Substitutions in a minibinder against a tetratricopeptide repeat protein

The target is a tetratricopeptide repeat protein from Acaryochloridaceae.

Target sequence: MTEKAILDLLYQQGLELTQAGHYQEALERFRQLTSLNQDDSSGWNGQGTTLAALGNLEEALTAFDHVIRLSPTDRCAWNNRGCVLRGLKRYQEAIQSFDRAIELSPGYEAALENRQDVVDQMK

Starting binder sequence: MMRKLPREKLRRLLEIRHREGGRQNALAGLIAYLAAEGFTPEEIEAVQREAEEVLDEIEREERRRR

The predicted pose of the binder on its target:
């Protein structure tokens, strides 16, 4: 089995476990994936998503920062970073992340709404 | 005590995210949104189960329009 095939299998297992709501097991799969290839942005994205679901927002932020390091134009990663920062109540950093997502895609409705939610929470 | 989203609100959030990047984007974005709102892992799982049903409906409706 090639290294790519192993990485693909770990990723698919992680996705299936996430969809089943088995977040800790999914996290284990995504961690295995990134331990084998630290440059796999899908593995870091899976970690960020499952860590957020588990309430581990600081670790989720670190994982999404890895996604952004590998793919700095990924509008979805910037949006997800903003959500995690909002959950951490780091509101100005959240706004900066959502602004990056909007800059990459000016019609990005999810990021626009999420940004507004932060503005509303600051009041 | 389990927080829930009204189905109408859940559907709107999913439609926006699904249009922007498909099923995986909708689910990942929903999870990030719920975490930011302070939902517990158990609550997120419950909302996600309903979200799968709503996404099936959205995709079925899109297929019918074609």
């Amino acid at each position: 089995m090639t290294e790519k095939a192993i990485l693909d299998l770990l990723y698919q297992q992680g996705l299936e476990l996430t969809q089943a709501g088995h977040y800790q097991e999914a996290l284990e799969r995504f961690r295995q994936l990134t331990s084998l290839n630290q440059d796999d942005s899908s593995g870091w994205n899976g970690q960020g998503t499952t860590l957020a679901a588990l309430g581990n927002l600081e670790e989720a932020l670190t994982a999404f920062d890895h996604v952004i390091r590998l793919s700095p134009t990924d509008r979805c990663a910037w949006n997800n970073r903003g959500c995690v920062l909002r959950g951490l109540k780091r509101y100005q950093e959240a706004i900066q992340s959502f602004d990056r997502a909007i800059e990459l895609s000016p019609g990005y409705e999810a990021a626009l709404e999420n940004r507004q939610d932060v503005v509303d929470q600051m009041k | 005590m389990m927080r829930k989203l009204p189905r109408e609100k859940l559907r709107r959030l999913l439609e926006i995210r699904h249009r922007e990047g498909g099923r995986q984007n909708a689910l990942a974005g929903l999870i990030a949104y719920l975490a930011a709102e302070g939902f517990t892992p158990e609550e997120i799982e419950a909302v996600q189960r309903e979200a799968e049903e709503v996404l099936d409906e959205i995709e079925r409706e899109e297929r019918r329009r074609r």

Every structure and outcome here is a computed prediction, not a laboratory measurement.

Step 1. What does Arg19Leu + Ile44Leu do to the starting binder?

Result: Predicted binding is much weaker. Leu19 cannot keep the salt bridge that Arg19 makes with target Glu109, and binder Ile16 slips off target Ala110. Leu44 meets target Tyr23 and Ala53 just as isoleucine does. The visible losses lie in the binder's first helix, but either substitution could contribute. The starting binder is kept.

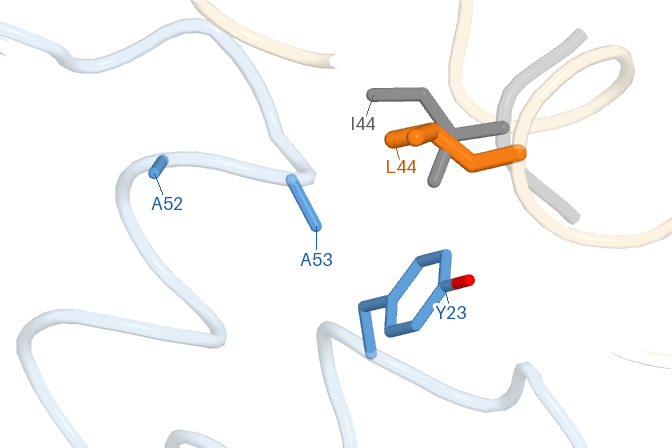
Ile44Leu beside target Tyr23, Ala52 and Ala53, with the old side chain gray, the new one orange and target residues blue. Only one of the repeated predictions is pictured each time, with dashes for its possible hydrogen bonds; the description keeps to bonds found in a majority of the models.

Step 2. How does the starting binder fare with Ile16Thr + Ala28Ile?

Result: The variant is expected to be a much weaker binder. Ile16 rests against target Glu109 and Ala110, whereas the smaller, polar Thr16 hydrogen-bonds to Glu109 and leaves Ala110. Ile28 sits more firmly on target Thr49 than alanine does. Lost nonpolar contact at 16 or awkward bulk at 28 may outweigh these gains.

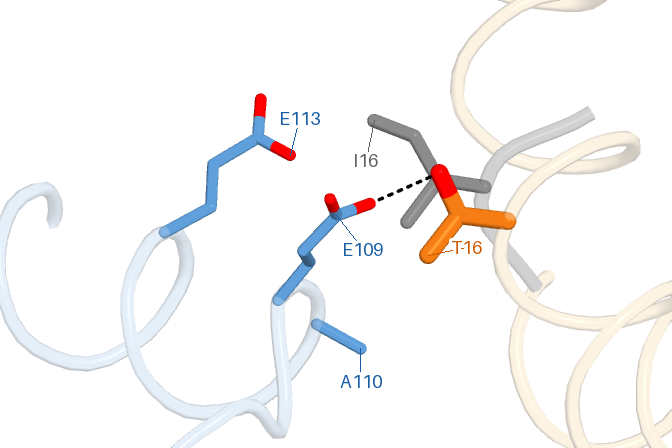
Ile16Thr near target Glu109, Ala110 and Glu113.

Step 3. What follows from Ile31Leu + Pro41Glu?

Result: The pair is predicted to diminish binding greatly. Ile31 spans target Thr49 and Ala53, but Leu31 reaches only Thr49. Glu41 trades proline's contact with target Ala53 and Leu54 for target Tyr23. Both positions withdraw from the same nonpolar patch, which suggests that covering it matters.

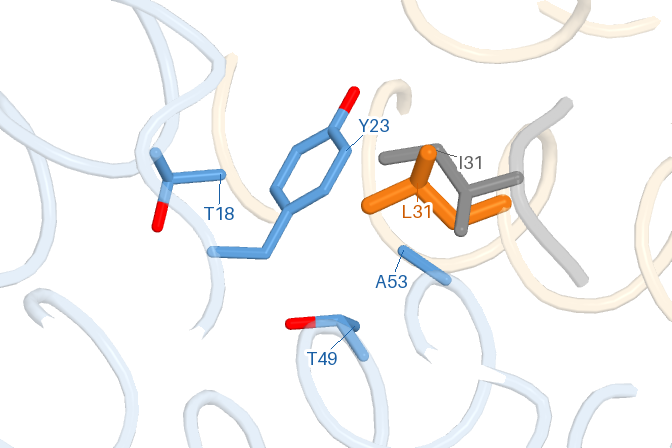
Ile31Leu with target Thr18, Tyr23, Thr49 and Ala53.

Step 4. How does Arg12Pro + Glu20Gln affect the binder?

Result: Predicted binding is weaker. Pro12 gives up the salt bridge to target Glu113, and proline tends to disturb helices. Glu20 lies against target Tyr108 and forms backbone-mediated hydrogen bonds with target Arg75 and Glu109, while Gln20 only grazes target Arg75 and Cys76. Removing a negative charge near Glu109 apparently does not repay the losses.

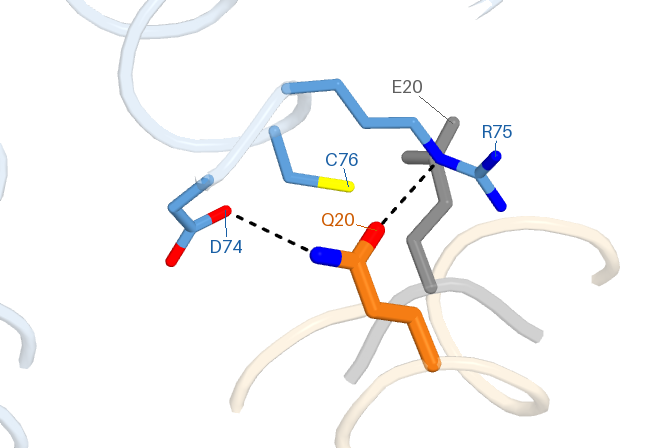
Glu20Gln near target Asp74, Arg75 and Cys76, with the old binder overlaid on the new pose.

Step 5. What happens with Pro41Phe + Glu52Asn?

Result: This is expected to be a weaker binder. Phe41 keeps target Leu54 but exchanges Ala53 for Tyr23. Asn52 hydrogen-bonds to the backbone of target Gln19, which Glu52 hardly reaches. Other contacts form too, so the decline is not easily explained, though leaving Ala53 and separating binder Ile16 from target Ala110 may contribute.

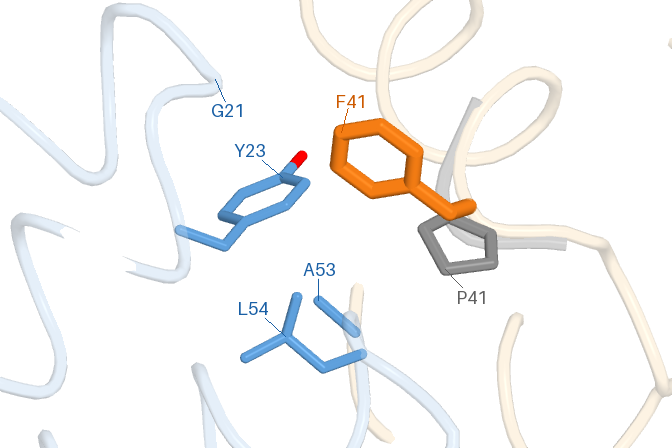
Pro41Phe among target Gly21, Tyr23, Ala53 and Leu54.

Step 6. What is the effect of Ile31Val + Pro41Val?

Result: Predicted binding is far weaker. The binder can no longer be placed reliably, so its new contacts are unknown. Both original residues touch target Ala53, and a shorter side chain at 31 or the loss of proline's rigid ring may spoil that fit.

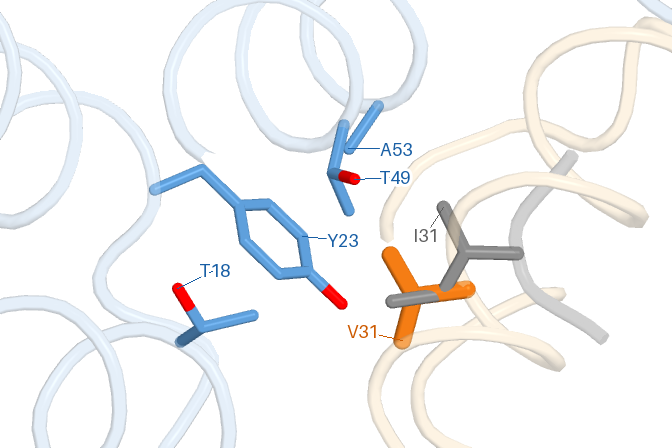
Ile31Val with target Thr18, Tyr23, Thr49 and Ala53.

Step 7. How does Ile31Ser + Gln48Tyr compare with the starting binder?

Result: It is expected to be a far weaker binder, and its position on the target is uncertain. Serine is small and polar, probably a poor replacement for Ile31 against target Thr49 and Ala53. A bulky tyrosine is unlikely to reproduce Gln48's hydrogen bonds to target Tyr23 and the backbone of Thr18 and Gln19.

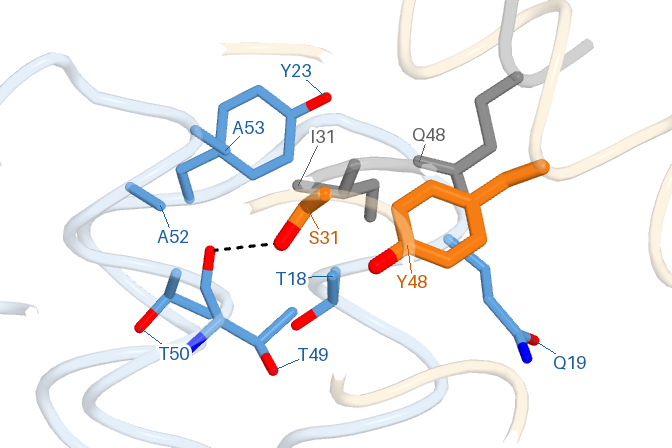
Ile31Ser + Gln48Tyr with target Thr18, Gln19, Tyr23, Thr49 and Ala53.

Step 8. What comes of Asn25Leu + Pro41Met?

Result: These substitutions are predicted to diminish binding sharply, leaving no dependable arrangement of the complex. Asn25 only brushes target Cys76, whereas Pro41 sits on target Ala53 and Leu54. Flexible methionine may fit there less well than compact proline, although Leu25 could also be responsible.

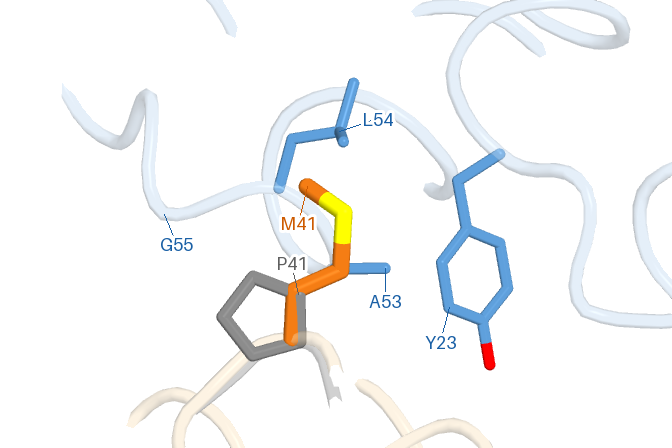
Pro41Met near target Tyr23, Ala53, Leu54 and Gly55, with the variant overlaid on the earlier design's pose.

Step 9. How does the binder respond to Ala32Lys + Ala35Met?

Result: Predicted binding is much weaker, with no trustworthy placement to inspect. In the starting binder, Ala32 touches target Cys83 and Ala35 touches target Ala52. Lysine may bury a charge on a largely nonpolar surface, and methionine may crowd a space suited to a methyl group.

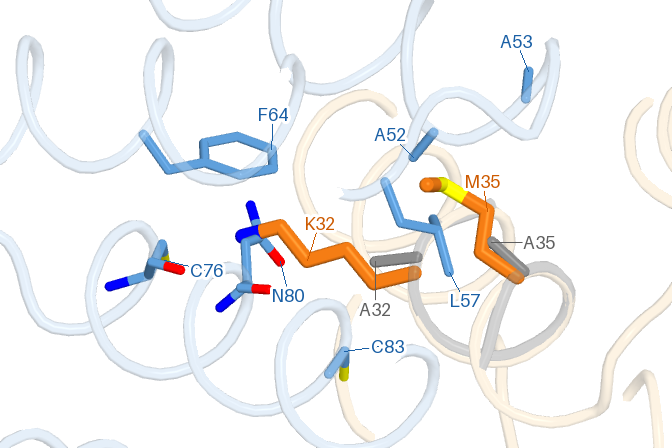
Ala32Lys + Ala35Met near target Ala52, Phe64, Asn80 and Cys83, with the variant overlaid on the earlier design's pose.

Step 10. What does Arg17Phe + Arg19Tyr do?

Result: Predicted binding is about the same, and the starting binder remains the best design so far. Phe17 touches target Ala110 as arginine does, while Tyr19 loses the salt bridge to target Glu109. Binder Asn25 and Ile31 gain contact with target Cys76 and Ala52, respectively. The bridge thus seems dispensable here, so its loss alone may not explain step 1.

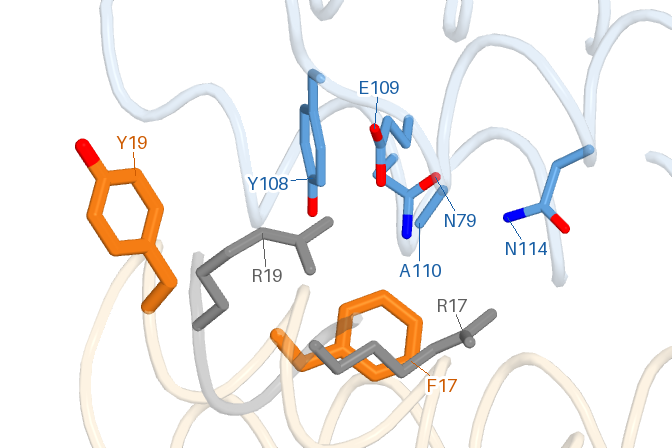
Arg17Phe + Arg19Tyr near target Tyr108, Glu109, Ala110 and Asn114.

Step 11. Where does Glu37Met + Gln48Ile lead?

Result: The variant is expected to be a much weaker binder and finds no convincing position on the target. Nonpolar side chains cannot supply Glu37's salt bridge to target Arg86 or Gln48's hydrogen bonds around target Thr18, Gln19 and Tyr23. Either loss could matter.

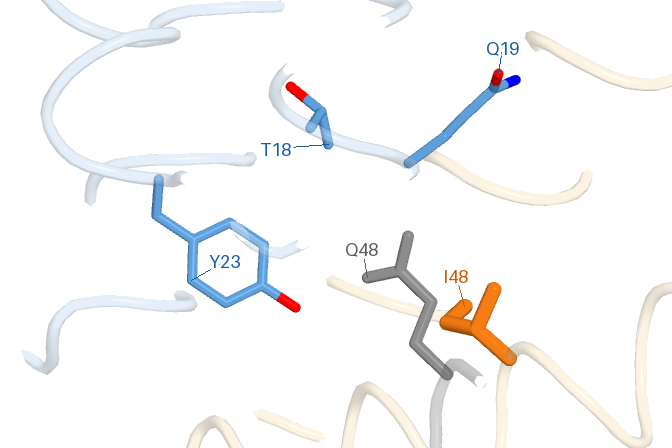
Gln48Ile beside target Thr18, Gln19 and Tyr23.

Step 12. What is the outcome of Glu20Asp + Ala36Lys?

Result: Predicted binding is far weaker, and the new contacts cannot be resolved. Aspartate keeps Glu20's charge but may be too short to reach the backbone of target Glu109. Ala36 lies against target Cys83 and Arg86, where lysine would add bulk and a like charge beside the arginine.

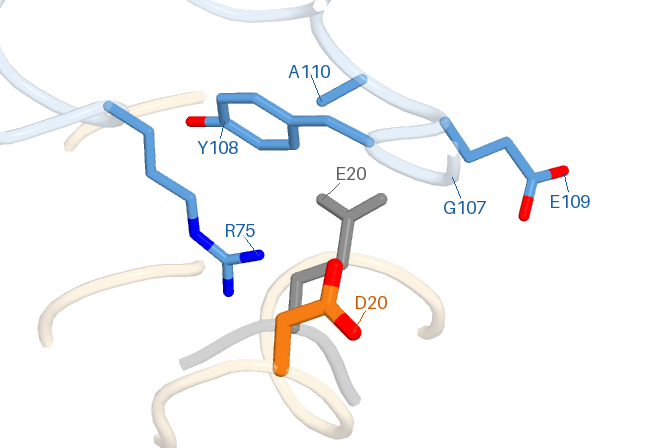
Glu20Asp near target Arg75, Tyr108, Glu109 and Ala110, with the variant overlaid on the earlier design's pose.

Step 13. How does Gln24Gly + Ile31Asn turn out?

Result: The pair is predicted to diminish binding greatly, and the binder's placement becomes unreliable. Gln24 only skims target Leu15 and Gln19, but glycine may loosen the binder's second helix. Asn31 would put a polar amide where isoleucine covers target Thr49 and Ala53.

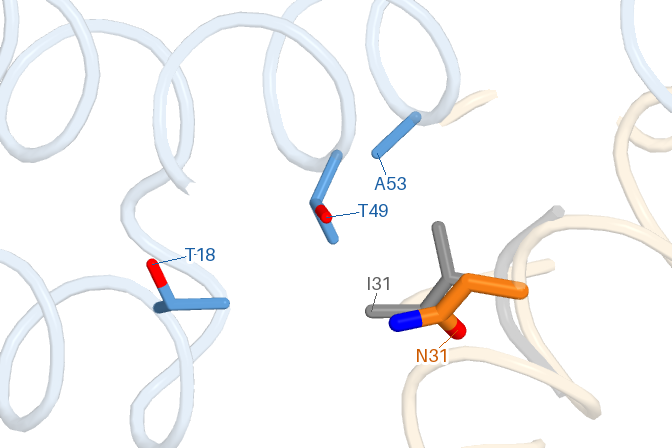
Ile31Asn near target Thr18, Thr49 and Ala53, with the variant overlaid on the earlier design's pose.

Step 14. What happens with Gln24Asn + Glu52Arg?

Result: The pair is predicted to boost binding, and this variant becomes the best design so far. Both old residues make only glancing contact with target Gln19. Now Asn24 hydrogen-bonds to it, and the long Arg52 reaches its backbone with another hydrogen bond. Holding Gln19 from both the second and third helices plausibly outweighs the bond lost between binder Gln48 and the backbone of target Thr18.

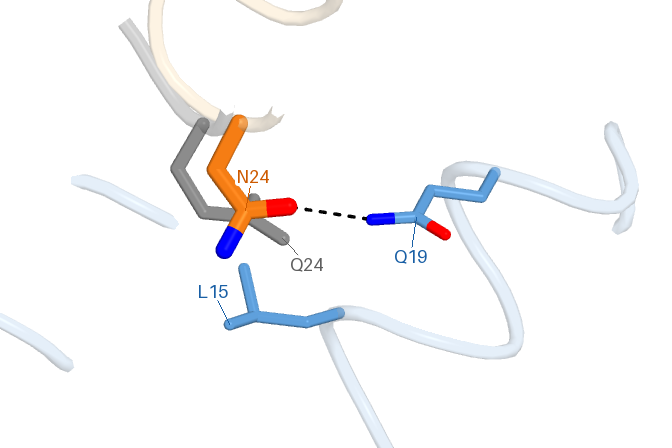
Gln24Asn beside target Leu15 and Gln19.

Step 15. With Asn24 and Arg52 in place, what does Ala32Leu + Gln48Met do?

Result: Predicted binding is stronger, and both substitutions are carried forward. Ala32 touches only target Cys83, while Leu32 extends to target Thr49, Phe64 and Asn80 as well. Binder Ile31 also gains target Tyr23. By now Gln48 merely brushes Tyr23, as does Met48. Filling the partly hydrophobic pocket at 32 is therefore the likelier cause, though neither substitution is tested alone.

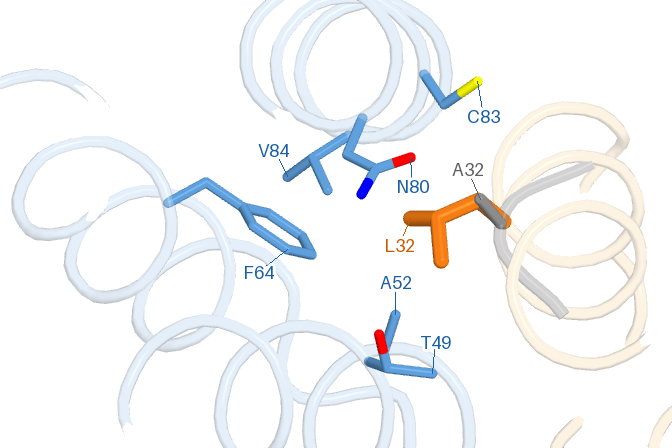
Ala32Leu among target Thr49, Phe64, Asn80 and Cys83.

Step 16. How does Ile31His + Arg52Asp affect the best design so far?

Result: Predicted binding is essentially unchanged, and the pair is not adopted. His31 stays against target Tyr23 and Thr49, loses Ala53 and adds a hydrogen bond to Tyr23. Asp52 lets go of target Gln19, and packing thins at binder Leu32, Ala36 and Glu37. The new hydrogen bond may offset these losses, or this design may simply tolerate more than the starting one.

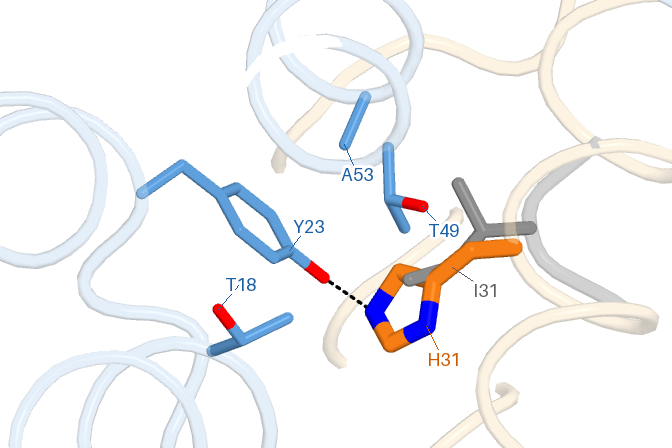
Ile31His with target Thr18, Tyr23, Thr49 and Ala53.

Step 17. What follows from Arg17Asn + Ala36Gln?

Result: This variant is expected to be a weaker binder. Arg17 lies on target Ala110 and hydrogen-bonds to target Asn114, but the shorter Asn17 scarcely reaches Ala110. Gln36 retains target Cys83 and Arg86 and takes over bonding to Asn114. Meanwhile, binder Glu20 exchanges its backbone-mediated bonds with target Arg75 and Glu109 for a salt bridge to Arg75, possibly a poor trade.

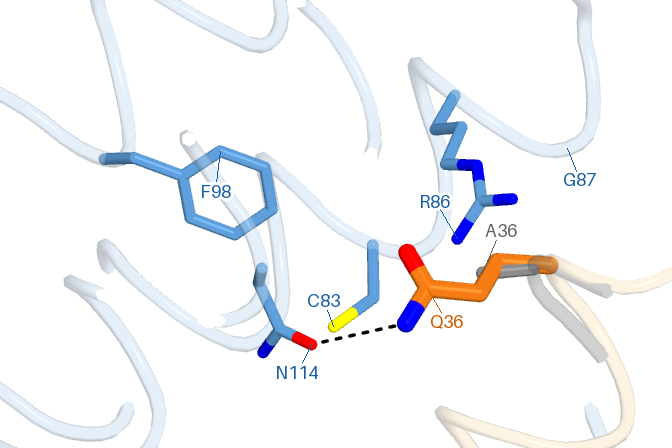
Ala36Gln near target Cys83, Arg86, Gly87 and Asn114.

Step 18. What is the effect of Glu20Gln + Leu32Gln?

Result: Predicted binding is much weaker. Gln20 stays on target Tyr108 but loses the hydrogen bonds to Arg75, Glu109 and Ala110, and binder Arg17 leaves target Ala110 and Asn114. Gln32 hydrogen-bonds to target Thr49, yet loses Asn80 and sets a polar group near Phe64 and Cys83. Both changes plausibly hurt, and the losses at 20 echo step 4.

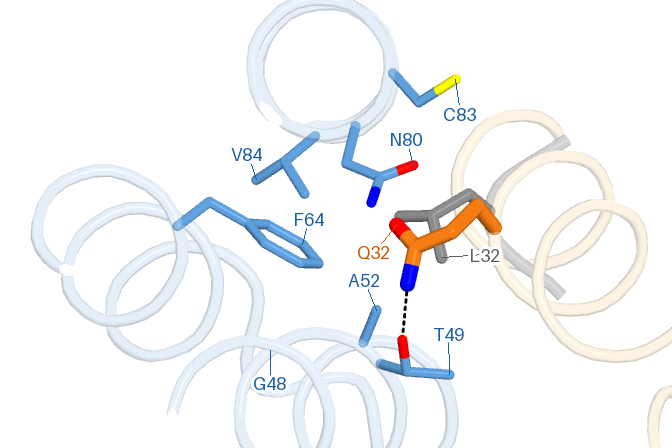
Leu32Gln among target Thr49, Phe64, Asn80 and Cys83.

Step 19. How does the design fare with Arg17Glu + Ala28Val?

Result: The pair is predicted to diminish binding. Glu17 keeps target Ala110 but loses the hydrogen bond to target Asn114, while Val28 presses on target Thr49 more than alanine does. Binder Glu20 rearranges as in step 17, and binder Arg12 gains a salt bridge to target Glu109. Again, new salt bridges appear not to make up for lost hydrogen bonds, though bulk at 28 may also cost something.

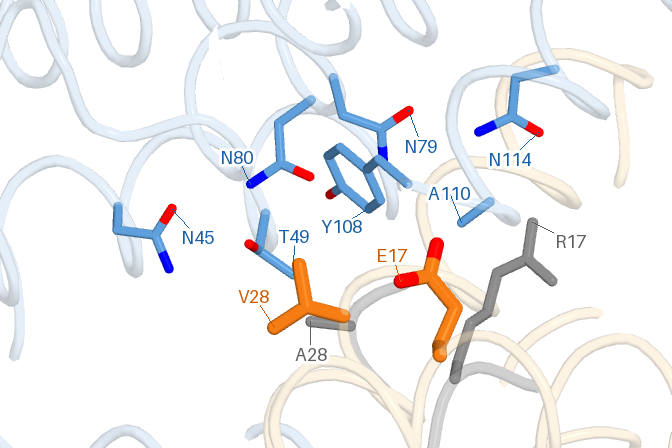
Arg17Glu + Ala28Val near target Thr49, Tyr108, Ala110 and Asn114.

The best design overall comes from step 15 and carries Gln24Asn + Ala32Leu + Gln48Met + Glu52Arg. It is expected to be a much stronger binder than the starting design, and its interface is modelled with confidence.

Final binder sequence: MMRKLPREKLRRLLEIRHREGGRNNALAGLILYLAAEGFTPEEIEAVMREAREVLDEIEREERRRR

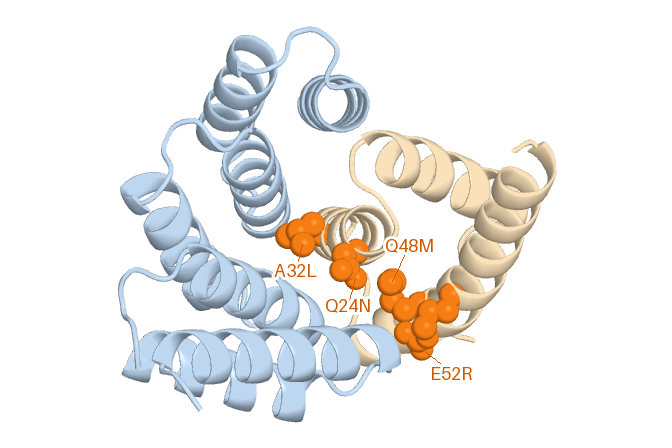
The whole final complex, with the target pale blue, the binder pale orange and side chains that differ from the start as orange spheres.

The predictions favor a nonpolar center on the binder's second helix. Leucine at 32 fills the pocket formed by target Thr49, Phe64, Asn80 and Cys83, while variants with lysine or glutamine there fare poorly. Isoleucine suits position 31, over target Tyr23, Thr49 and Ala53, and histidine is the only replacement seen without a predicted loss. Small alanines remain preferred at binder positions 28, 35 and 36, with Pro41 and Ile44 covering target Leu54 and Ala53.

Around that center, the predictions favor well-placed polar groups: binder Asn24 and Arg52 at target Gln19, binder Glu37 at target Arg86, and binder Arg12 at target Glu113. Binder Glu20 bonds to the target backbone at Glu109 and Ala110, with binder Ile16 and Arg17 alongside. Binder position 48 accepts methionine in a design carrying Asn24, Leu32 and Arg52, and positions 17 and 19 tolerate an aromatic pair. Because substitutions always come in pairs, these preferences are inferences. They argue against shortening the side chains at 20 or 31, replacing Pro41, placing lysine in the center, or trading Glu20's hydrogen bonds for a salt bridge.